Engineer: A tryptophan on a loop, surrounded by lysines and arginines, marks this site on the protein translation factor SUI1 homolog.

The target sequence is: MKVEFLLSEDEGGICPNCGLPRDLCVCETIAQEEAQIKVDVERRKWGRMYTVLSGFDKAVDLDDLSSQLKSKLACGGAAKHGHIELQGDHRGRIEDVLSDLGFPPEMIKIDWSNRPGRR

The starting minibinder, 91 residues long, is: PSRVERLAFLIIEAGYDEELDEEMKNTILAEISAMKRSANYREEARELKNILKKEDPEFADDLRIEAGVNDDLDDEAVVDVLERIVKRALN

The two are predicted to dock like this:
Amino acid sequence: MKVEFLLSEDEGGICPNCGLPRDLCVCETIAQEEAQIKVDVERRKWGRMYTVLSGFDKAVDLDDLSSQLKSKLACGGAAKHGHIELQGDHRGRIEDVLSDLGFPPEMIKIDWSNRPGRR
Amino acid sequence: PSRVERLAFLIIEAGYDEELDEEMKNTILAEISAMKRSANYREEARELKNILKKEDPEFADDLRIEAGVNDDLDDEAVVDVLERIVKRALN
């Protein structure tokens, strides 16, 4: 029997996915085994391409992670509601950079279907 | 509409144009340059920022992302970021 959980616990709270107290919740463990960090690109105005990273465990400090990604990739970016946006198409390097930061390649799914922007 | 307002709408509408050519880029850059030389530059930069945030809030947020900062951009920093984006649009 498998218990499906989609979100990590909050400190001292009730897990919004399963409704159990945090001390009894196993969502973090199951989510990490099934979690996929999705990497995609979005075309923005003025020919800008952004790399969008989503699917992070709630326990991940996205502000800190985005700062490290911006530094390693030498690009602009910001953490947003549950995801990170980076200026440019970084699909070619993001797997190695994330691996150095503790996210092994098996957690990462890159969507190559979108082509780079025209300019 | 004011001169700044017309420039703001031009920037917003040209951003949808995937075939932006060199002449349009240079026209927008010339208008930005003229605004930066204006005696009213601070006031015009504020007006431009406010129009962008009102009319295209997602693009206004993209300017912050392009600058790599977590806080709202200063009025004149918005103009500098716009200038860089337009200069790079055909590269």
């Amino acid at each position: 029997m498998k218990v499906e959980f989609l979100l990590s616990e909050d400190e001292g709270g009730i897990c919004p996915n399963c409704g159990l107290p945090r001390d009894l919740c196993v969502c973090e463990t199951i989510a990490q085994e099934e979690a996929q960090i999705k990497v995609d690109v979005e075309r923005r105005k003025w020919g800008r391409m952004y790399t969008v990273l989503s699917g992070f465990d709630k326990a991940v400090d996205l502000d800190d992670l985005s700062s490290q990604l911006k530094s390693k990739l030498a690009c602009g970016g910001a953490a947003k509601h549950g995801h990170i946006e980076l200026q440019g198409d970084h699909r070619g390097r993001i797997e190695d950079v994330l691996s150095d930061l503790g996210f092994p390649p098996e957690m990462i799914k890159i969507d190559w279907s979108n082509r780079p922007g025209r300019r | 509409p004011s001169r700044v307002e017309r420039l703001a709408f031009l920037i917003i509408e040209a951003g949808y144009d995937e075939e932006l050519d060199e002449e349009m880029k240079n026209t927008i850059l010339a208008e930005i340059s003229a605004m930066k030389r204006s005696a009213n530059y601070r006031e015009e930069a504020r007006e431009l920022k406010n129009i962008l945030k009102k009319e295209d809030p997602e693009f206004a947020d993209d300017l912050r992302i392009e600058a790599g900062v977590n806080d709202d951009l200063d009025d004149e920093a918005v103009v500098d970021v716009l200038e860089r984006i337009v200069k790079r649009a055909l590269n």

How do they meet?

Analyst: The binder gathers nonpolar side chains around that tryptophan, target Trp46, while its fourth helix lies against target Tyr50 and Gly77. All structures and binding effects here come from a model that predicts and assesses the interface, and none is measured. Each variant is made from the best design so far, the parent.

Engineer: What does p.Leu20Val + p.Glu66Asp do? Binder loop residue Leu20 touches target Trp46, and Glu66 in helix 4 contacts target Arg48, Tyr50 and Gln87.

Analyst: The pair is strongly favored by the calculation and becomes the parent. Val20 still touches Trp46, while Asp66 keeps the Arg48 salt bridge but releases Tyr50 and Gln87. These contacts don't explain the gain, and neither substitution can be credited alone.

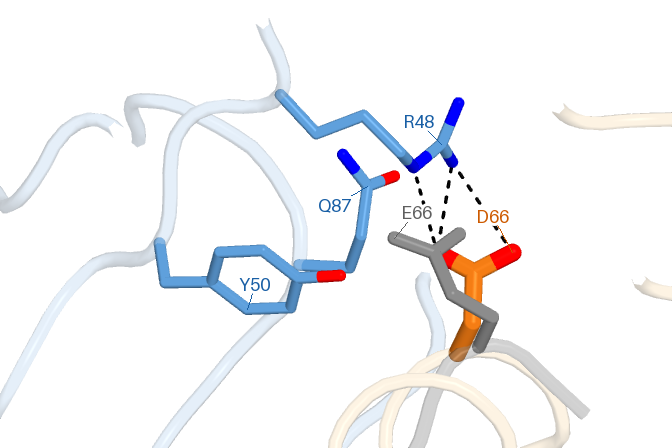
Binder p.Glu66Asp, with the old side chain gray, the new one orange, and target Arg48, Tyr50 and Gln87 blue. These views use one predicted model apiece and draw its polar contacts as dashes; some don't hold up in repeat predictions, and the text doesn't count them.

Engineer: And p.Ser33Ala + p.Val86Ile? Ser33 in helix 2 has no lasting target contact, while Val86 in helix 5 rests against Trp46.

Analyst: This variant underperforms in silico and is dropped. Ile86 still meets Trp46, but binder Ile11 loses its backbone hydrogen bond to that residue. The extra bulk may nudge the ring, though the two substitutions aren't separated.

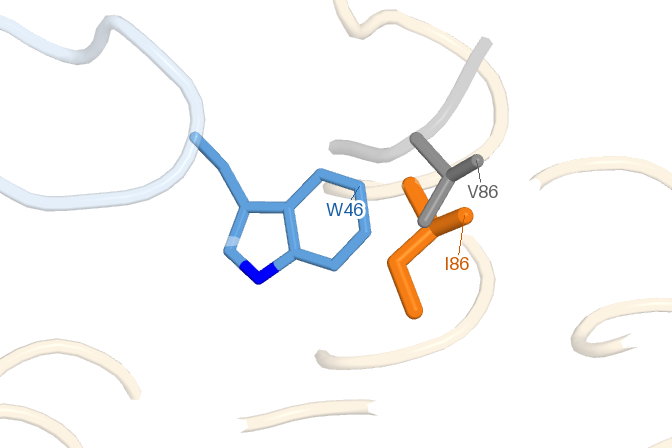
Binder p.Val86Ile beside target Trp46.

Engineer: Tyr16 in helix 1 lies against target Lys45. What about p.Tyr16Glu?

Analyst: It is predicted to improve binding and is carried forward. Glutamate preserves the packing and adds a salt bridge, probably because its methylenes can lie along the lysine while its carboxylate meets the charged tip.

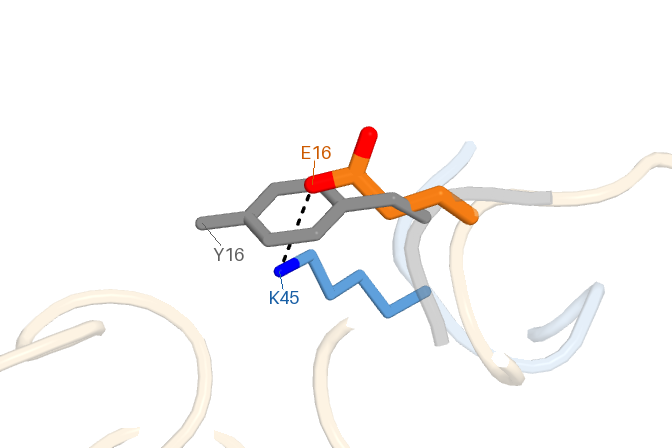
Binder p.Tyr16Glu beside target Lys45.

Engineer: Phe59 in helix 4 touches both Lys45 and Trp46 of the target. How does p.Phe59Val fare?

Analyst: The modelled interaction gets much weaker, so Phe59 stays. Valine reaches only Lys45, and Trp46 also loses its contact with binder Ile28 and its hydrogen bond to Ile11. The smaller side chain likely leaves the tryptophan's pocket incomplete.

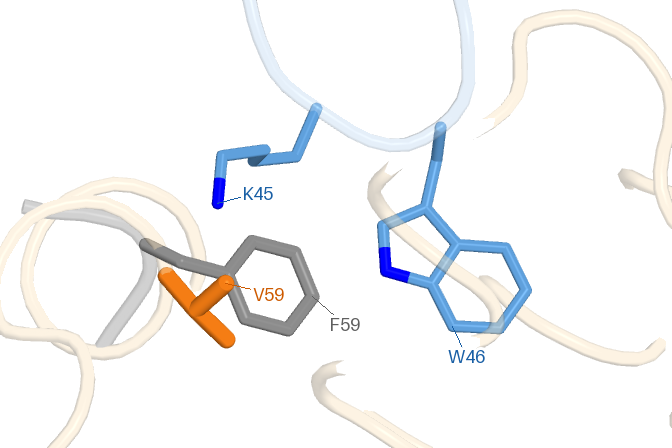
Binder p.Phe59Val with target Lys45 and Trp46.

Engineer: And p.Phe59Glu, replacing that same ring with an acid?

Analyst: It is disfavored by the calculation and set aside. Glu59 touches Lys45 and forms a salt bridge with target Arg48, but its Trp46 contact and the Ile11 hydrogen bond are gone. The charge pair seems to compensate only partly for the missing ring.

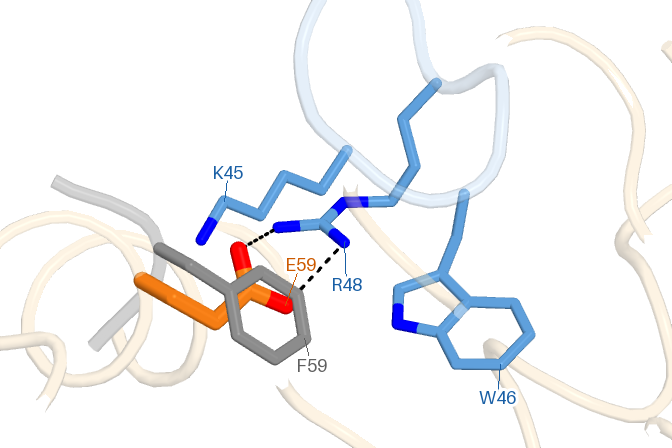
Binder p.Phe59Glu with target Lys45, Trp46 and Arg48.

Engineer: What of p.Phe59Trp + p.Leu90Gln, which enlarges that ring and changes a loop residue near the binder's end?

Analyst: The parent stays, as the pair is predicted to destabilize the complex considerably. Trp59 touches Lys45 and Trp46, yet binder Ile11 and Val20 no longer pack against Trp46. Gln90 only grazes target Arg118 and Arg119. An oversized ring distorting the pocket is plausible, though unproven by this pair.

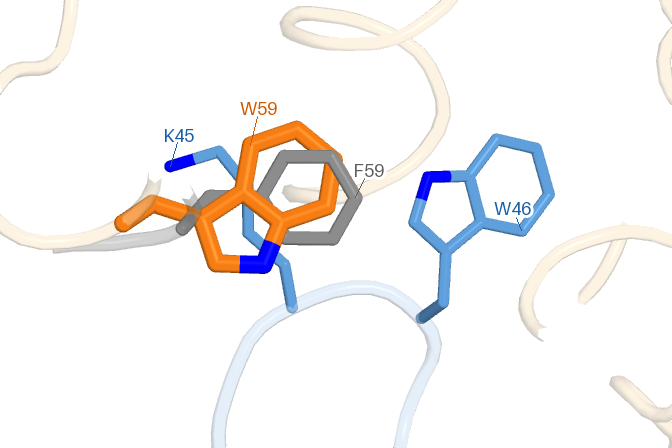
Binder p.Phe59Trp with target Lys45 and Trp46.

Engineer: Ile65 in helix 4 sits against target Tyr50, Gly77 and Glu85, with a backbone hydrogen bond to Gly77. What happens with p.Ile65Lys?

Analyst: It underperforms badly in silico and is discarded. Lysine keeps the backbone bond and pairs with Glu85, but brings its charge close to target Arg44 and Lys80. Binder Gly68 also loses its hydrogen bond to target Lys70. This spot probably suits a nonpolar side chain, with repulsion adding to the cost.

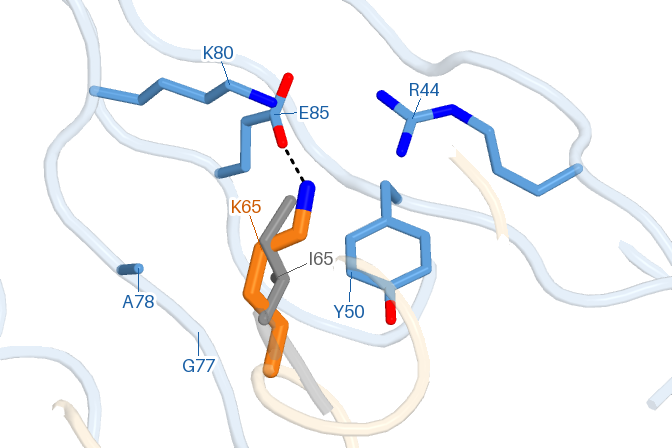
Binder p.Ile65Lys among target Arg44, Tyr50, Gly77, Lys80 and Glu85.

Engineer: Binder loop residue Asp17 makes no consistent contact. Does p.Asp17Glu matter?

Analyst: Predicted binding is essentially unchanged, and the parent stands. Glu17 finds no partner either, as seems reasonable for a conservative change outside the contact surface.

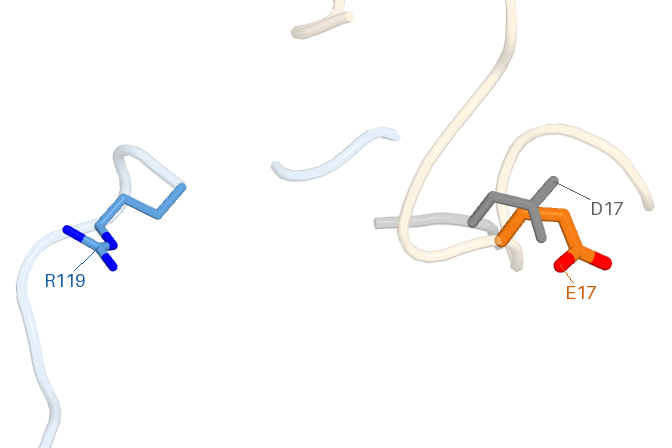
Binder p.Asp17Glu with target Arg119.

Engineer: How about p.Glu19Asp + p.Leu90Gln? Neither loop residue holds on to the target in the parent.

Analyst: The calculation has no real preference, so neither is kept. Asp19 stays unengaged, and Gln90 again brushes Arg118 and Arg119. That points toward Trp59 as the cause of the earlier loss with Gln90.

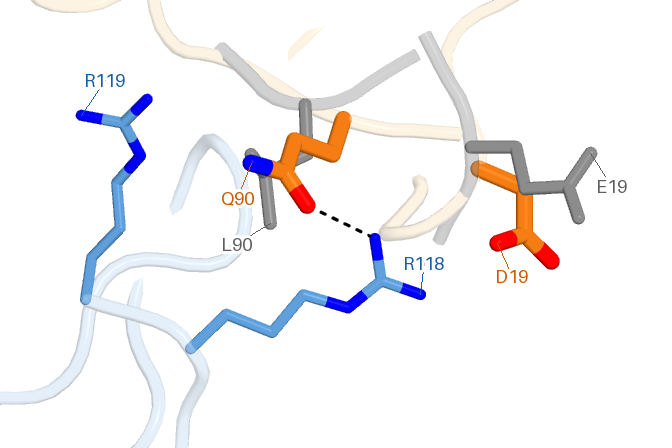
Binder p.Glu19Asp + p.Leu90Gln with target Arg118 and Arg119.

Engineer: What about p.Asp56Leu + p.Ile65Lys? Loop residue Asp56 pairs with target Lys45, and Ile65 covers Tyr50 and Gly77.

Analyst: Together they are predicted to impair binding severely, and are dropped. The model cannot place the binder reliably, so there are no new contacts to interpret. Lys65 is already costly alone, and removing a salt bridge may compound that.

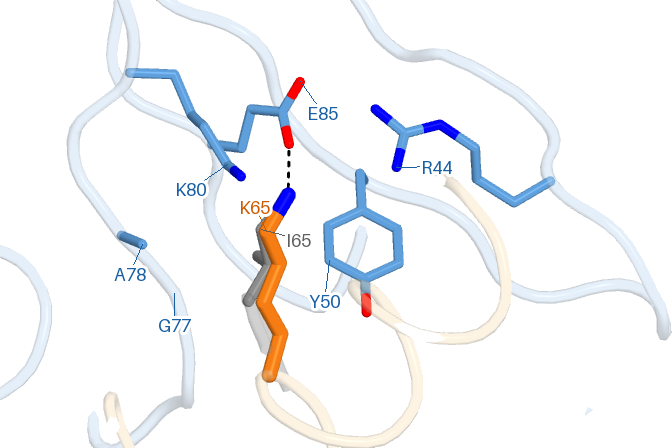
Binder p.Ile65Lys with target Arg44, Tyr50, Gly77, Lys80 and Glu85.

Engineer: Arg64 in helix 4 just skims target Ala78, Ala79 and Lys80. What does p.Arg64Glu give?

Analyst: A weaker modelled interaction, so Arg64 remains. Glu64 makes no persistent contact, even though an acid near a lysine might look attractive. The contacts leave this loss unexplained.

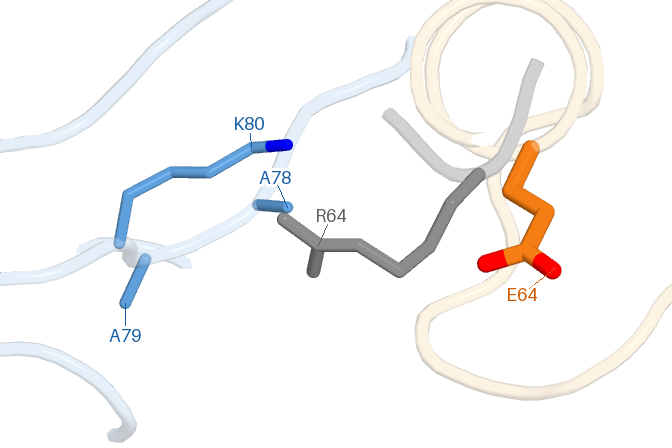
Binder p.Arg64Glu with target Ala78, Ala79 and Lys80.

Engineer: And p.Ile65Ser, putting a small polar residue where isoleucine meets Tyr50, Gly77 and Glu85?

Analyst: It is heavily disfavored by the calculation, and Ile65 stays. Serine retains the Tyr50 contact and backbone bond and adds hydrogen bonds to target Lys80 and Glu85, but stops packing against Gly77 and Glu85. As with lysine, new polar contacts apparently cannot replace the isoleucine's nonpolar fit.

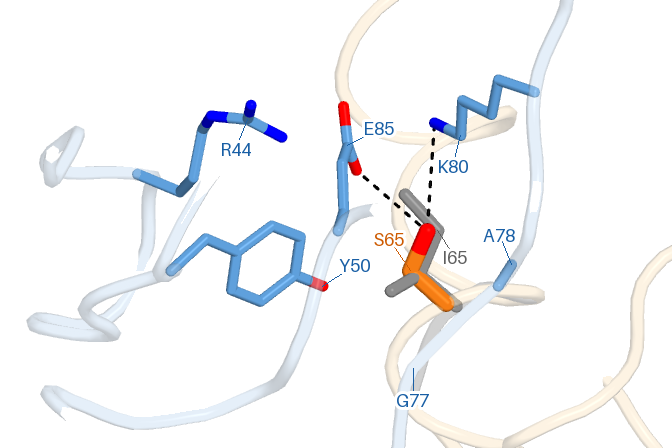
Binder p.Ile65Ser among target Tyr50, Gly77, Lys80 and Glu85.

Engineer: In helix 4, Asp61 pairs with target Lys80, while Asp62 pairs with Arg44 and touches Tyr50. What follows from p.Asp61Tyr + p.Asp62Val?

Analyst: The variant is predicted to destabilize the complex and isn't kept. Tyr61 lies against Tyr50 and Lys80 and hydrogen-bonds to Glu85, while Val62 touches target Arg48. The binder shifts, losing its backbone bonds to Gly77 and Lys70. The salt bridges may help position the helix, though their separate roles are unresolved.

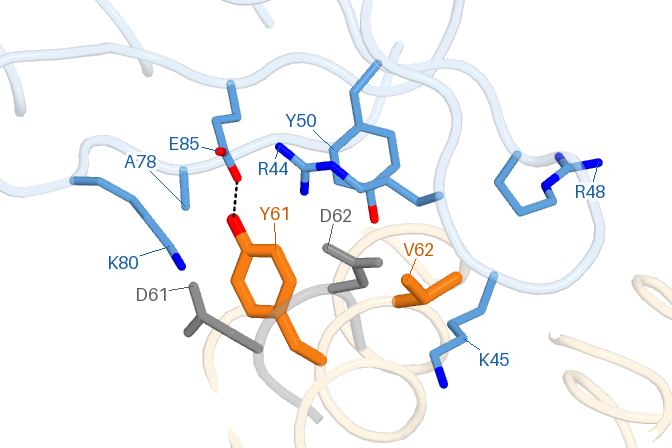
Binder p.Asp61Tyr + p.Asp62Val with target Arg44, Arg48, Tyr50, Lys80 and Glu85.

Engineer: How does p.Asp56Glu + p.Arg88Asp fare? Asp56 pairs with target Lys45, and Arg88 in helix 5 has no stable partner in the parent.

Analyst: It outperforms in silico and becomes the parent. Glu56 keeps the Lys45 salt bridge. Asp88 pairs with target Arg48 and meets Arg119 through packing and a backbone hydrogen bond. Removing a positive charge near these arginines plausibly helps, but Glu56 may contribute too.

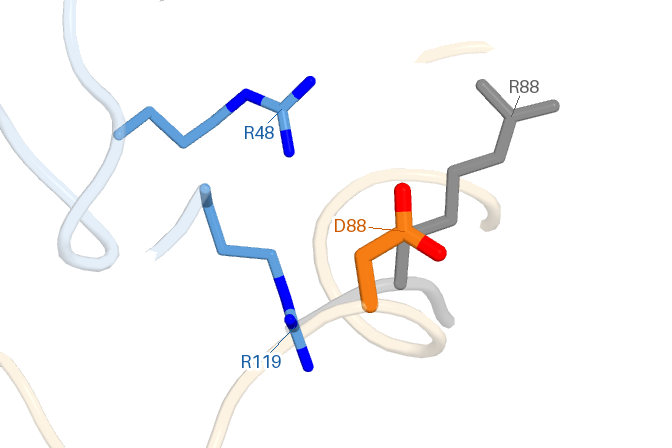
Binder p.Arg88Asp with target Arg48 and Arg119.

Engineer: Binder Val86 borders Trp46. What does p.Val86Trp do?

Analyst: The modelled interaction weakens sharply, so valine is retained. Trp86 touches Trp46, but that target residue loses its hydrogen bonds to the backbone of binder Ile11 and Gly15, along with its Ala14 contact. Like the Ile86 variant, this suggests little spare room.

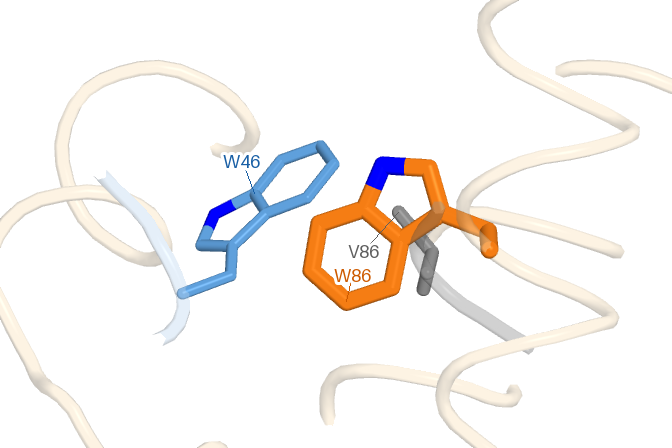
Binder p.Val86Trp beside target Trp46.

Engineer: And p.Ile65Tyr + p.Ala89Leu? Ile65 lies on the Tyr50 patch, and loop residue Ala89 touches Trp46.

Analyst: The pair underperforms by a wide margin in silico and is dropped. No trustworthy arrangement of the complex emerges. Both substitutions add bulk at existing contacts, so crowding is possible at either.

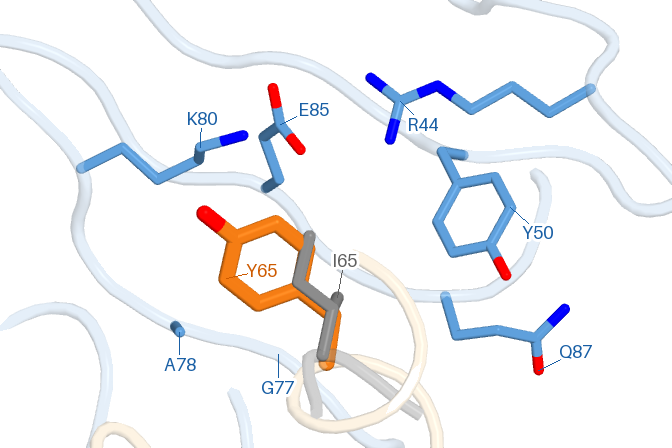
Binder p.Ile65Tyr, laid onto the earlier design's pose, with target Tyr50, Gly77, Glu85 and Gln87.

Engineer: Binder Asp88 now engages Arg48 and Arg119. What about p.Asp88Gln?

Analyst: It comes out about level in the calculation, and Asp88 stays. Glutamine hydrogen-bonds to Arg48 and keeps the backbone bond to Arg119, while binder Glu18 gains a salt bridge to target Arg115. A negative charge at 88 therefore seems optional.

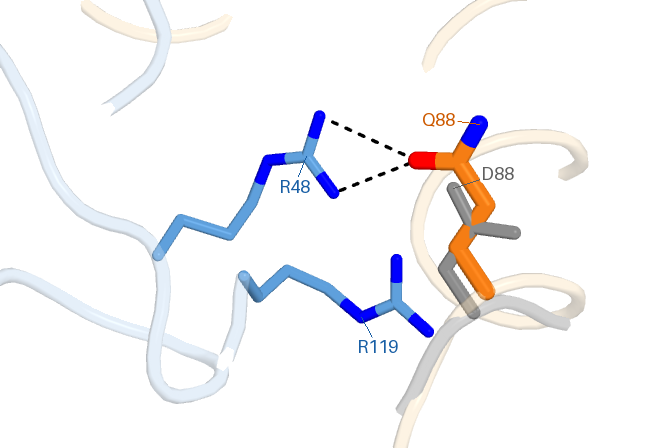
Binder p.Asp88Gln with target Arg48 and Arg119.

Engineer: Binder Val20 touches Trp46 from its loop. What happens with p.Val20Tyr?

Analyst: Predicted binding hardly moves, and the parent is unchanged. Tyr20 makes no regular contact, and some binder contacts with Arg118 and Arg119 lapse. Binder Lys25 now leans on Trp46, which may compensate.

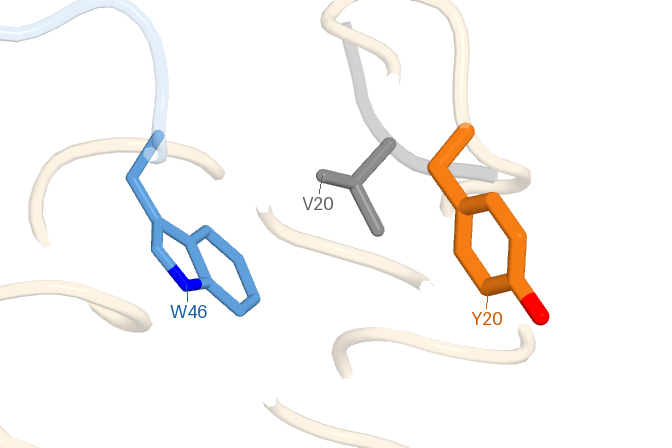
Binder p.Val20Tyr with target Trp46.

Engineer: Which design is best overall?

Analyst: The one carrying p.Tyr16Glu + p.Leu20Val + p.Asp56Glu + p.Glu66Asp + p.Arg88Asp. The calculation strongly favors it over the start, and its interface is predicted with confidence.

Its sequence is: PSRVERLAFLIIEAGEDEEVDEEMKNTILAEISAMKRSANYREEARELKNILKKEEPEFADDLRIDAGVNDDLDDEAVVDVLERIVKDALN

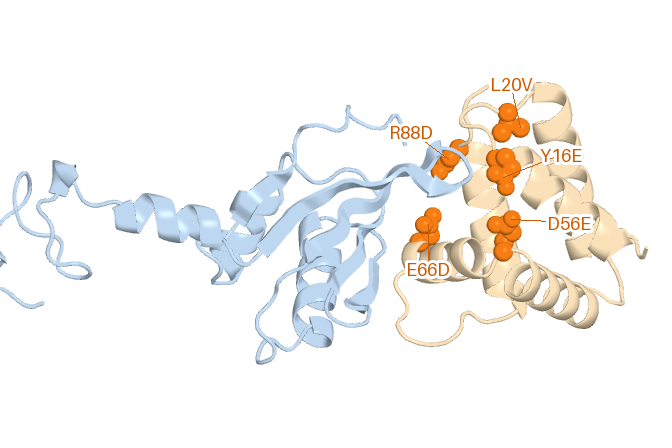
The whole final complex, with the target pale blue, the binder pale orange, and side chains that differ from the start as orange spheres.

Engineer: So what does this target want from a binder?

Analyst: The predictions favor a snug nonpolar pocket for target Trp46, lined by binder Ile11, Ala14, Ile28, Phe59, Ile85, Val86 and Ala89, with backbone hydrogen bonds from Ile11 and Gly15. Among the residues tried, they prefer phenylalanine at 59 and valine at 86, while position 20 is more forgiving. They also favor isoleucine at 65, lying on target Tyr50 and Gly77.

Around these anchors, they favor binder acids facing the target's positive charges: Glu16 and Glu56 at Lys45, Asp61 at Lys80, Asp62 at Arg44, and Asp66 at Arg48, with aspartate or glutamine at 88. They argue against shrinking or crowding the pocket's core, making position 65 polar, replacing Asp61 and Asp62 together, or reversing the charge at 64. At positions 59 and 65, new salt bridges or hydrogen bonds do not make up in the model for the original nonpolar side chains.